Nanobody design against bacterial holo-[acyl-carrier-protein] synthase

The target is bacterial holo-[acyl-carrier-protein] synthase: MKGIGIDIVEIGRIKKIYNLYPQKFRTRIFTQEELSYCDRKSNPFPHLAVRFAAKEAVAKALGSGIRGISWKEIEVKKGEKGEVNINLGENARRLAENLGINKIMLSLSHSREYAVAQAIALNGGDKD

The starting nanobody, numbered sequentially like the target: EVQLVESGGGLVQAGGSLRLSCVASGIIISKEALAWYRQPPGNERDWVATINPKGTYYADSVKGRFTVSRDNAKNTLYLQMNSLEPEDTATYYCWDSIKVIWGQGTLVTVSS

Here is the predicted structure of the unmutated complex.
């Protein structure tokens, strides 16, 4: 295990920021694929909030080297079977490789008021 | 400056077909994530279909019956609706997910 990060976010705060700055909030934080997924939900805010928390958790797990890398380079993807994965953009991927990280595990959950995410950065399946 | 204008709504019998159009100005439709939503009478707006550069996506309730497409030369988004049922009765809206811009809506009424 090379790093761990956790983040918790108030869903109401995400909704408030979105309502004040909808274009900036959406385009600076989320990819088009993340937005397409969340917008398909009857209530998108828990899903946006948990993805925001996921990006923060992954950033913490990768450490200070993530500074200056776009939030959009940490993309939360839903697989065909409902599994949740991280897709790293070019600069974030290069950082992870330089740290010896080849896998990031992610767990997400939300209640009515809070979204939480945990990320675990792991080094390769070949030991050492 | 950015505008989305829907058309093609109307009254149709159950089992029938209808094609909605959404003409866009101020954006390049091929580069955007665009969606159709519908608002049944007295209910909240529901997602119907999305098209973005990666593909097309559909709500389970319309999968196999509705097709979203675009004509880049006309900068127009389409929704082909087949096998319409009374539950498809709603005002249909075109939406740009990035600009956060809605069209005015077009009413579809499916009679039984």
């Amino acid at each position: 295990m090379k790093g761990i990060g956790i983040d918790i976010v108030e869903i109401g705060r995400i909704k408030k920021i979105y309502n004040l700055y909808p274009q900036k909030f959406r385009t600076r934080i989320f990819t088009q694929e993340e937005l397409s997924y969340c917008d398909r939900k009857s209530n998108p805010f828990p899903h946006l909030a948990v993805r925001f928390a996921a990006k923060e958790a992954v950033a913490k797990a990768l450490g200070s080297g993530i500074r200056g890398i776009s939030w959009k380079e940490i993309e939360v993807k839903k697989g065909e079977k409902g599994e949740v994965n991280i897709n790293l953009g070019e600069n974030a991927r290069r950082l992870a490789e330089n740290l010896g990280i080849n896998k990031i595990m992610l767990s997400l959950s939300h209640s009515r008021e809070y979204a939480v995410a945990q990320a675990i950065a792991l080094n390769g399946g070949d030991k050492d | 400056e950015v505008q989305l204008v829907e058309s093609g709504g109307g009254l149709v019998q159950a089992g029938g077909s209808l094609r909605l159009s959404c003409v866009a100005s101020g954006i390049i439709i091929s580069k955007e994530a665009l969606a159709w939503y519908r608002q049944p009478p007295g209910n909240e707006r529901d997602w119907v279909a999305t098209i973005n550069p990666k593909g097309t996506y559909y709500a389970d309730s319309v999968k196999g019956r509705f097709t979203v497409s675009r004509d880049n030369a006309k900068n127009t988004l389409y929704l082909q609706m087949n096998s319409l049922e009374p539950e498809d009765t709603a005002t249909y809206y075109c939406w740009d997910s990035i600009k956060v811009i809605w069209g005015q809506g077009t009413l579809v009424t499916v009679s039984s």

All structures and effects described here are predictions from a structural model, unverified by experiment.

The first trial puts glutamine in place of the binder's Asn52 in CDR2, with aspartate in place of Ser97 and leucine in place of Ile98 in CDR3. Under these changes, predicted affinity moves downward. In the starting design, Asn52 hydrogen bonds to target Glu33 and Ser36, the Ser97 backbone bonds to target Arg26, and Ile98 rests against target Thr27 and Gln32. The variant has no reliable placement, so we cannot tell which contact suffers.

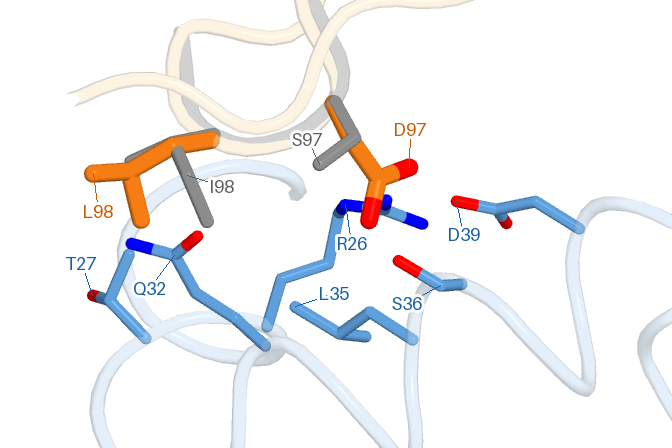
Aspartate at 97 and leucine at 98, overlaid on the earlier pose near target Arg26, Thr27 and Gln32, with old side chains gray, new ones orange and target residues blue. The close-ups each come from a single predicted structure, whose polar contacts are dashed; the text follows the consensus of the predictions, so the two can differ.

Given asparagine in place of Tyr57 in CDR2 and valine in place of Ile98, the model expects diminished binding. Tyr57 hydrogen bonds to target Glu33 while lying against target Arg40. Both replacements are smaller and may fall short of their partners, but the variant's pose is too uncertain to check.

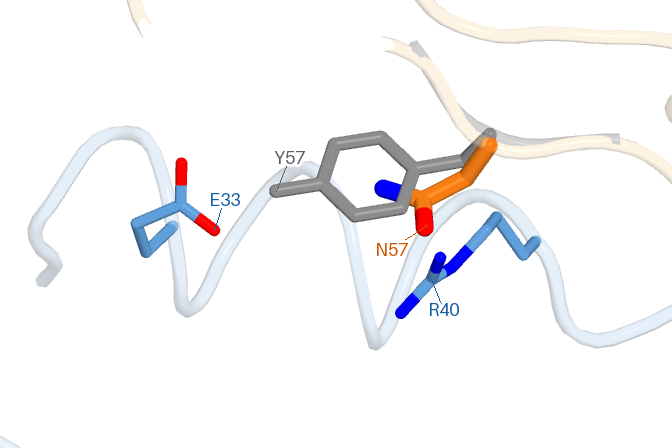
Asparagine at 57, overlaid on the earlier pose beside target Glu33 and Arg40.

With leucine in place of the binder's Glu32 in CDR1 and glutamate in place of Lys99 in CDR3, the complex is predicted to form less readily. The original residues only graze target Gln32 and Gln23, respectively. The model cannot dock the variant convincingly, and such marginal contacts do not explain why.

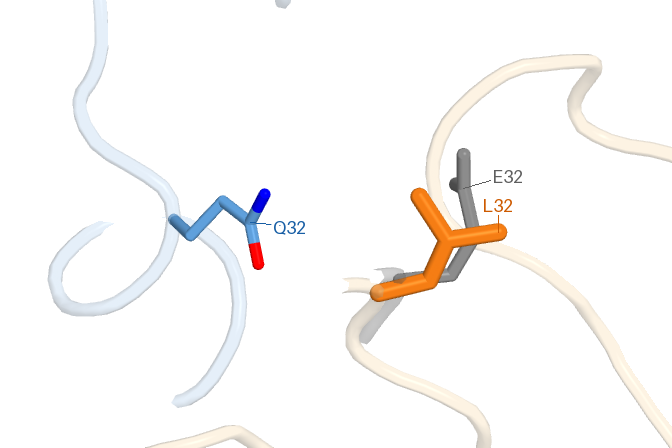
Leucine at binder position 32, overlaid on the earlier pose near target Gln32.

Under asparagine in place of Tyr57, this time alone, computed affinity falls. Again no dependable pose emerges. Asparagine can hydrogen bond, but it probably lacks the reach and flat ring that let tyrosine engage both target Glu33 and Arg40.

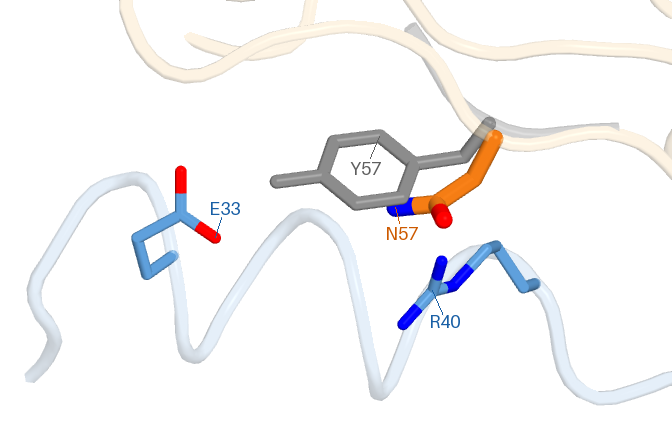
Asparagine at 57, superimposed on the earlier pose with target Glu33 and Arg40.

Given isoleucine in place of the binder's Ala33 in CDR1, expected binding is diminished. The alanine just brushes target Gln32 and Ser36, and the variant cannot be placed with any certainty. What looks like a gap may be too tight for a branched side chain.

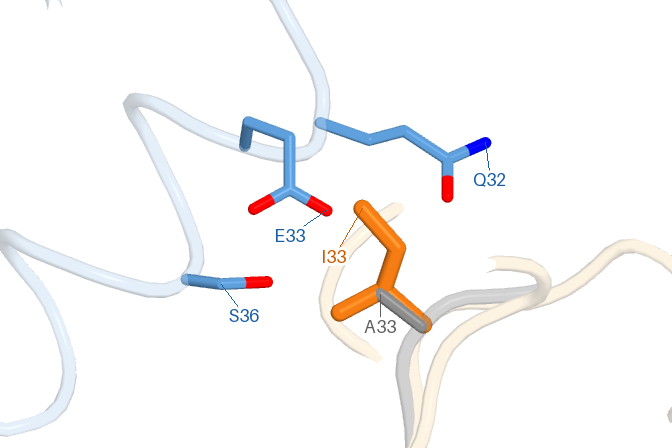
Isoleucine at binder position 33, overlaid on the earlier pose near target Gln32, Glu33 and Ser36.

With serine in place of Asn52, arginine in place of Lys54 and phenylalanine in place of Tyr57, all in CDR2, the modelled complex forms less readily. All three original residues contact target Glu33, Lys54 by packing and the others by hydrogen bonding. Phenylalanine has no hydroxyl to offer that carboxylate, but with the pose unresolved and the changes combined, this is only a possible cause.

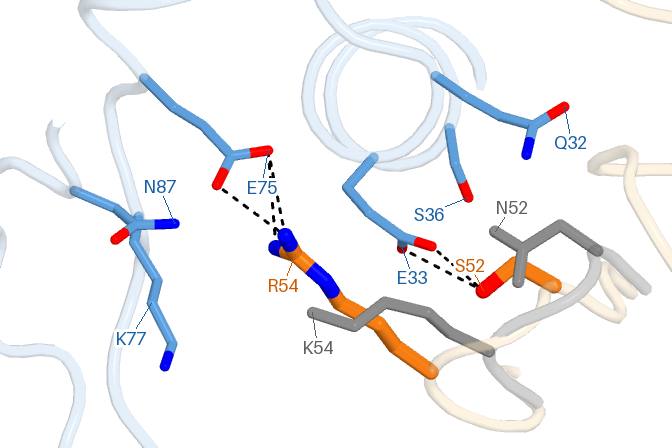
Arginine at 54 and serine at 52, with target residues including Gln32, Glu33 and Ser36.

Under threonine in place of Asn52 and glutamate in place of Pro53, also in CDR2, predicted affinity moves upward. Thr52 gives up the bond to target Ser36 but keeps the one to Glu33 and now packs against it too, as suits a side chain with both a hydroxyl and a methyl. Glu53, like the proline, only skims target Gln32. Elsewhere, binder Ser97 gains a hydrogen bond to target Asp39. The credit cannot be divided, and both changes carry forward in what is now the current lead.

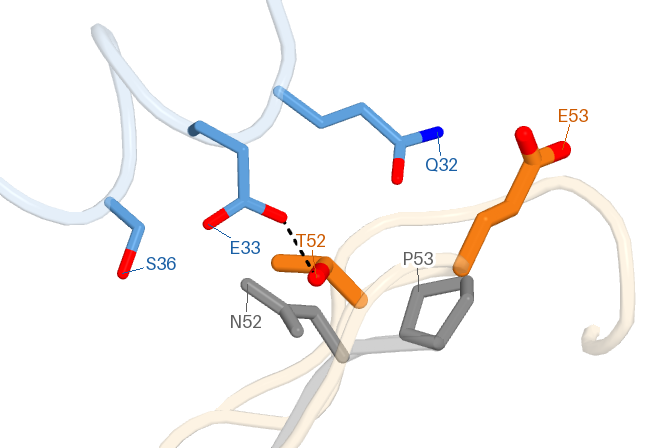
Threonine at 52 and glutamate at 53 beside target Gln32, Glu33 and Ser36.

Given tyrosine in place of Thr50 in CDR2, the model expects greatly improved binding. Threonine hardly reaches target Ser36, whereas tyrosine lies against Ser36 and Asp39 and hydrogen bonds to Asp39. The ring seems to fill vacant space along the target helix while bringing a hydroxyl to an acidic partner. The binder's framework Tyr37 loses its bond to the Asp39 backbone, apparently an affordable price. Tyr50 joins the current lead.

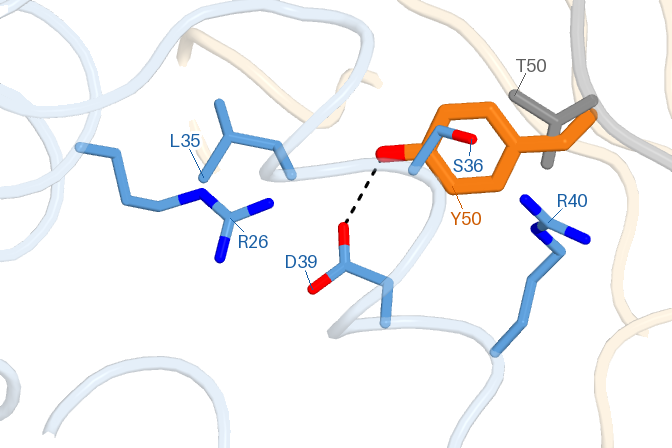
Tyrosine at 50 among target Arg26, Ser36, Asp39 and Arg40.

With tyrosine in place of binder Ala33, the complex is predicted to form much less readily. In the current lead, the alanine sits against target Gln32. Tyrosine adds packing on target Ser36 and a hydrogen bond to target Glu33, and binder Tyr50 and Ile98 pick up contacts too. However, binder Lys31 loses its backbone bond to Gln32, and Thr52 loses both its packing on Gln32 and its bond to Glu33. As suspected with isoleucine, bulk here probably displaces well-seated neighbours.

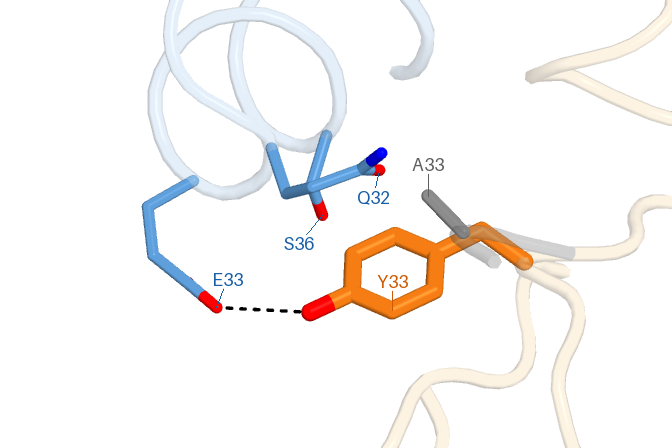
Tyrosine at binder position 33 with target Gln32, Glu33 and Ser36.

Under tyrosine in place of Trp95 in CDR3, computed affinity drops. Tryptophan lies against target Arg26 and Asp39, which the smaller ring scarcely reaches. Binder Lys54 gains a salt bridge to target Glu75 and Tyr50 gains packing on Arg40, but these apparently do not make up for the broad indole.

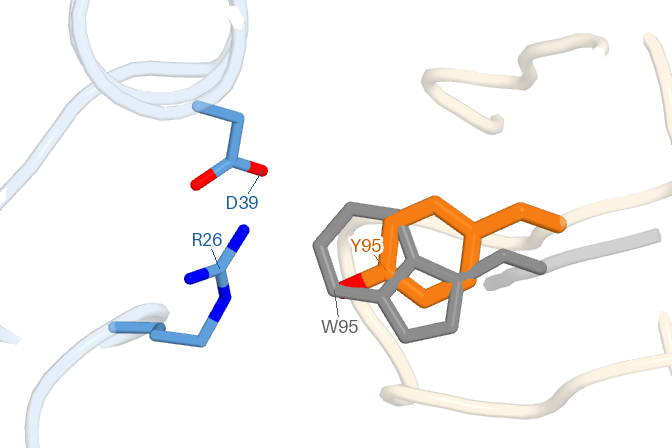
Tyrosine at 95 beside target Arg26 and Asp39.

Given methionine in place of Tyr50, arginine in place of Gly55 in CDR2 and leucine in place of Ile98, expected binding is sharply diminished. Methionine packs against target Ser36 and Arg40 but loses Asp39, although binder Tyr37 recovers its bond to that residue's backbone. Gly55 grazes target Glu33, and arginine finds no lasting partner despite its complementary charge. Leucine rests on target Thr27 as isoleucine does. Losing Tyr50 is the likeliest cause, though it is not isolated.

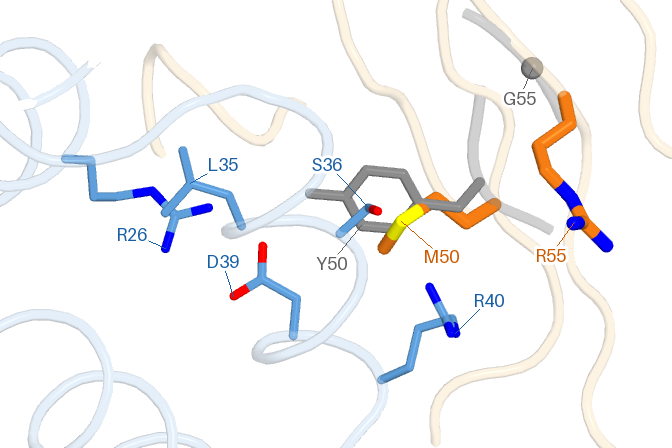
Methionine at 50 and arginine at 55, with target Ser36, Asp39 and Arg40.

With leucine in place of Tyr50 and asparagine in place of Gly55, the modelled complex forms far less readily. Leucine keeps only the packing on target Ser36. Asn55 adds a hydrogen bond to target Glu33, while binder Thr52 and Lys54 lose their packing on Gln32 and Glu33, respectively. A purely hydrophobic side chain at 50 seems a poor match for this polar surface.

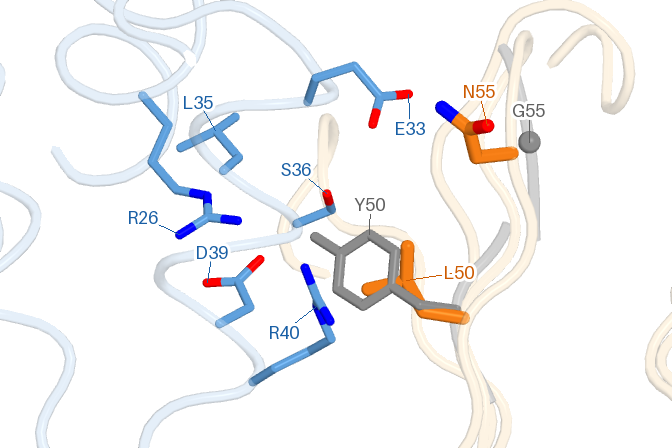
Leucine at 50 and asparagine at 55, with target Glu33, Ser36 and Asp39.

Under proline in place of Tyr50, arginine in place of Lys54 and phenylalanine in place of Tyr57, predicted affinity falls steeply. The model finds no trustworthy arrangement for this variant. The hydroxyls that serve target Asp39 and Glu33 are both gone, and proline may also distort the strand leading into the loop.

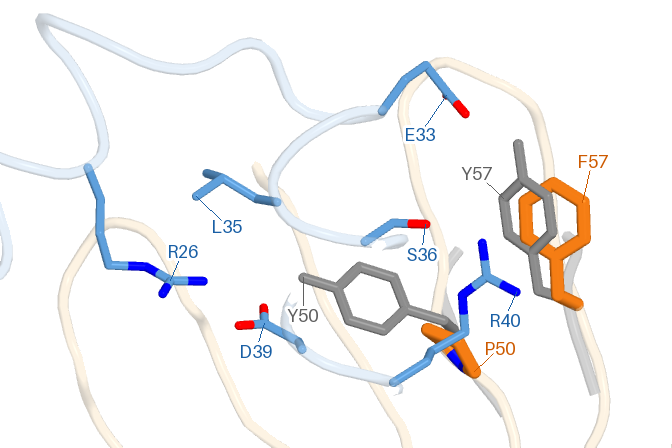
Proline at 50 and phenylalanine at 57, overlaid on the earlier pose near target Glu33, Asp39 and Arg40.

Given histidine in place of both Gly55 and Tyr57, and leucine in place of Ile98, the model expects improved binding. His55 hydrogen bonds to target Glu33 and packs against it. His57 no longer bonds to Glu33 but keeps a ring against target Arg40, so the tyrosine's two jobs appear to be shared out. Leu98 touches target Gln32 as well as Thr27, and binder Tyr50 now also meets Arg40. No single change can claim the gain, and all three enter the current lead.

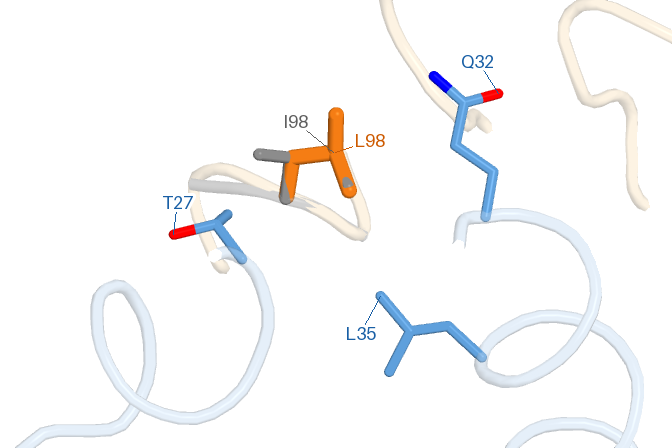
Leucine at 98 with target Thr27, Gln32 and Leu35.

With asparagine in place of both Tyr50 and His55, the complex is predicted to form less readily. Asn50 hydrogen bonds to the side chain and backbone of target Ser36 and still touches Arg40, but loses Asp39. Asn55 keeps the bond to target Glu33 without the packing, and binder His57 gains a bond to Arg40. Extra hydrogen bonds seem unable to replace the surface that the rings cover.

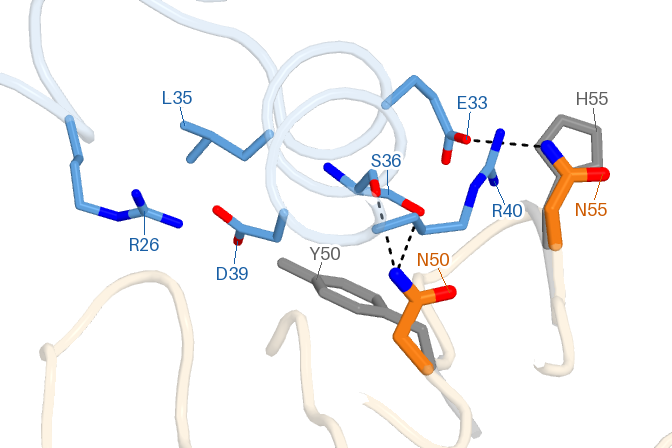
Asparagine at 50 and 55, with target Glu33, Ser36, Asp39 and Arg40.

Under threonine in place of Tyr50 and isoleucine in place of Leu98, both returns to the starting residue, computed affinity moves far downward. Threonine loses target Asp39 and Arg40 and only brushes Ser36, while isoleucine keeps Thr27 but loses Gln32. Binder His57 gains hydrogen bonds to target Glu33 and Arg40, and Lys54 slips off Glu33. Since tyrosine alone brought a large predicted gain, its removal probably explains most of the drop.

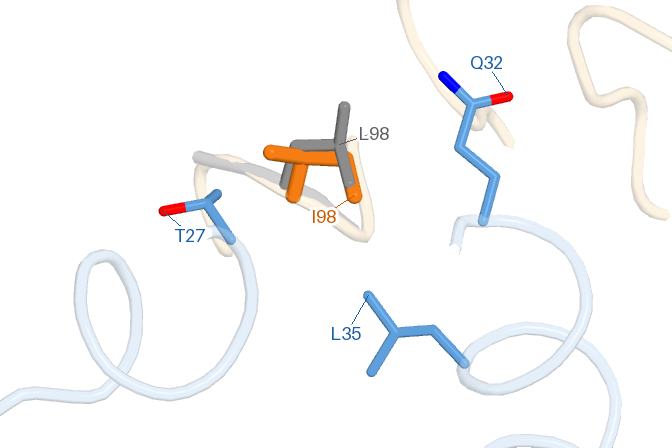
Isoleucine at 98 with target Thr27, Gln32 and Leu35.

The best design overall carries Tyr50, Thr52, Glu53, His55, His57 and Leu98. It has a confidently modelled interface and is predicted to bind far better than the starting nanobody.

Its sequence is: EVQLVESGGGLVQAGGSLRLSCVASGIIISKEALAWYRQPPGNERDWVAYITEKHTHYADSVKGRFTVSRDNAKNTLYLQMNSLEPEDTATYYCWDSLKVIWGQGTLVTVSS

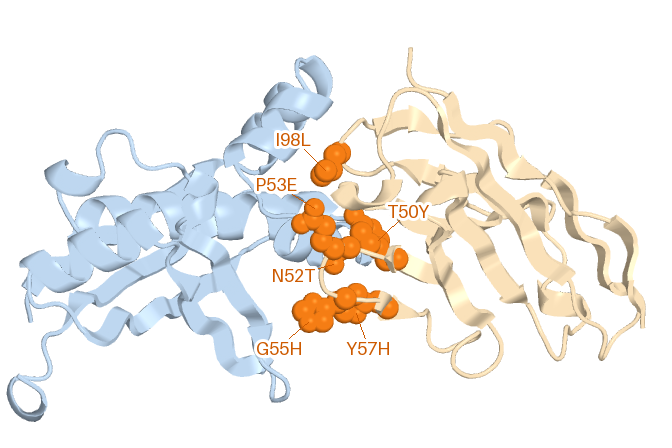
The whole final complex, with the target pale blue, the binder pale orange and side chains that differ from the start as orange spheres.

On this polar, helical face of the target, the predictions favor side chains that combine packing with hydrogen bonding. The clearest case is binder Tyr50, which covers target Ser36, Asp39 and Arg40 and bonds to Asp39. Every variant that replaces it fares worse, though always with other changes present. Binder Trp95 supplies a broad ring at Asp39, and Ser97 bonds to both Asp39 and target Arg26. Target Glu33 is well served by the binder's Thr52 and His55, with Lys54 alongside, while target Arg40 takes the rings of His57 and framework Trp47. Target Gln32 bonds to the backbones of binder Lys31 and Glu53, and the aliphatic Leu98 and Val100 cover target Thr27 and Pro22, respectively.

The predictions favor keeping binder position 33 small, and they argue against shrinking Trp95, trading the ring at 57 for asparagine, or putting a short or purely hydrophobic residue at 50. A new hydrogen bond or salt bridge appears to be worth little here if it comes at the cost of existing packing.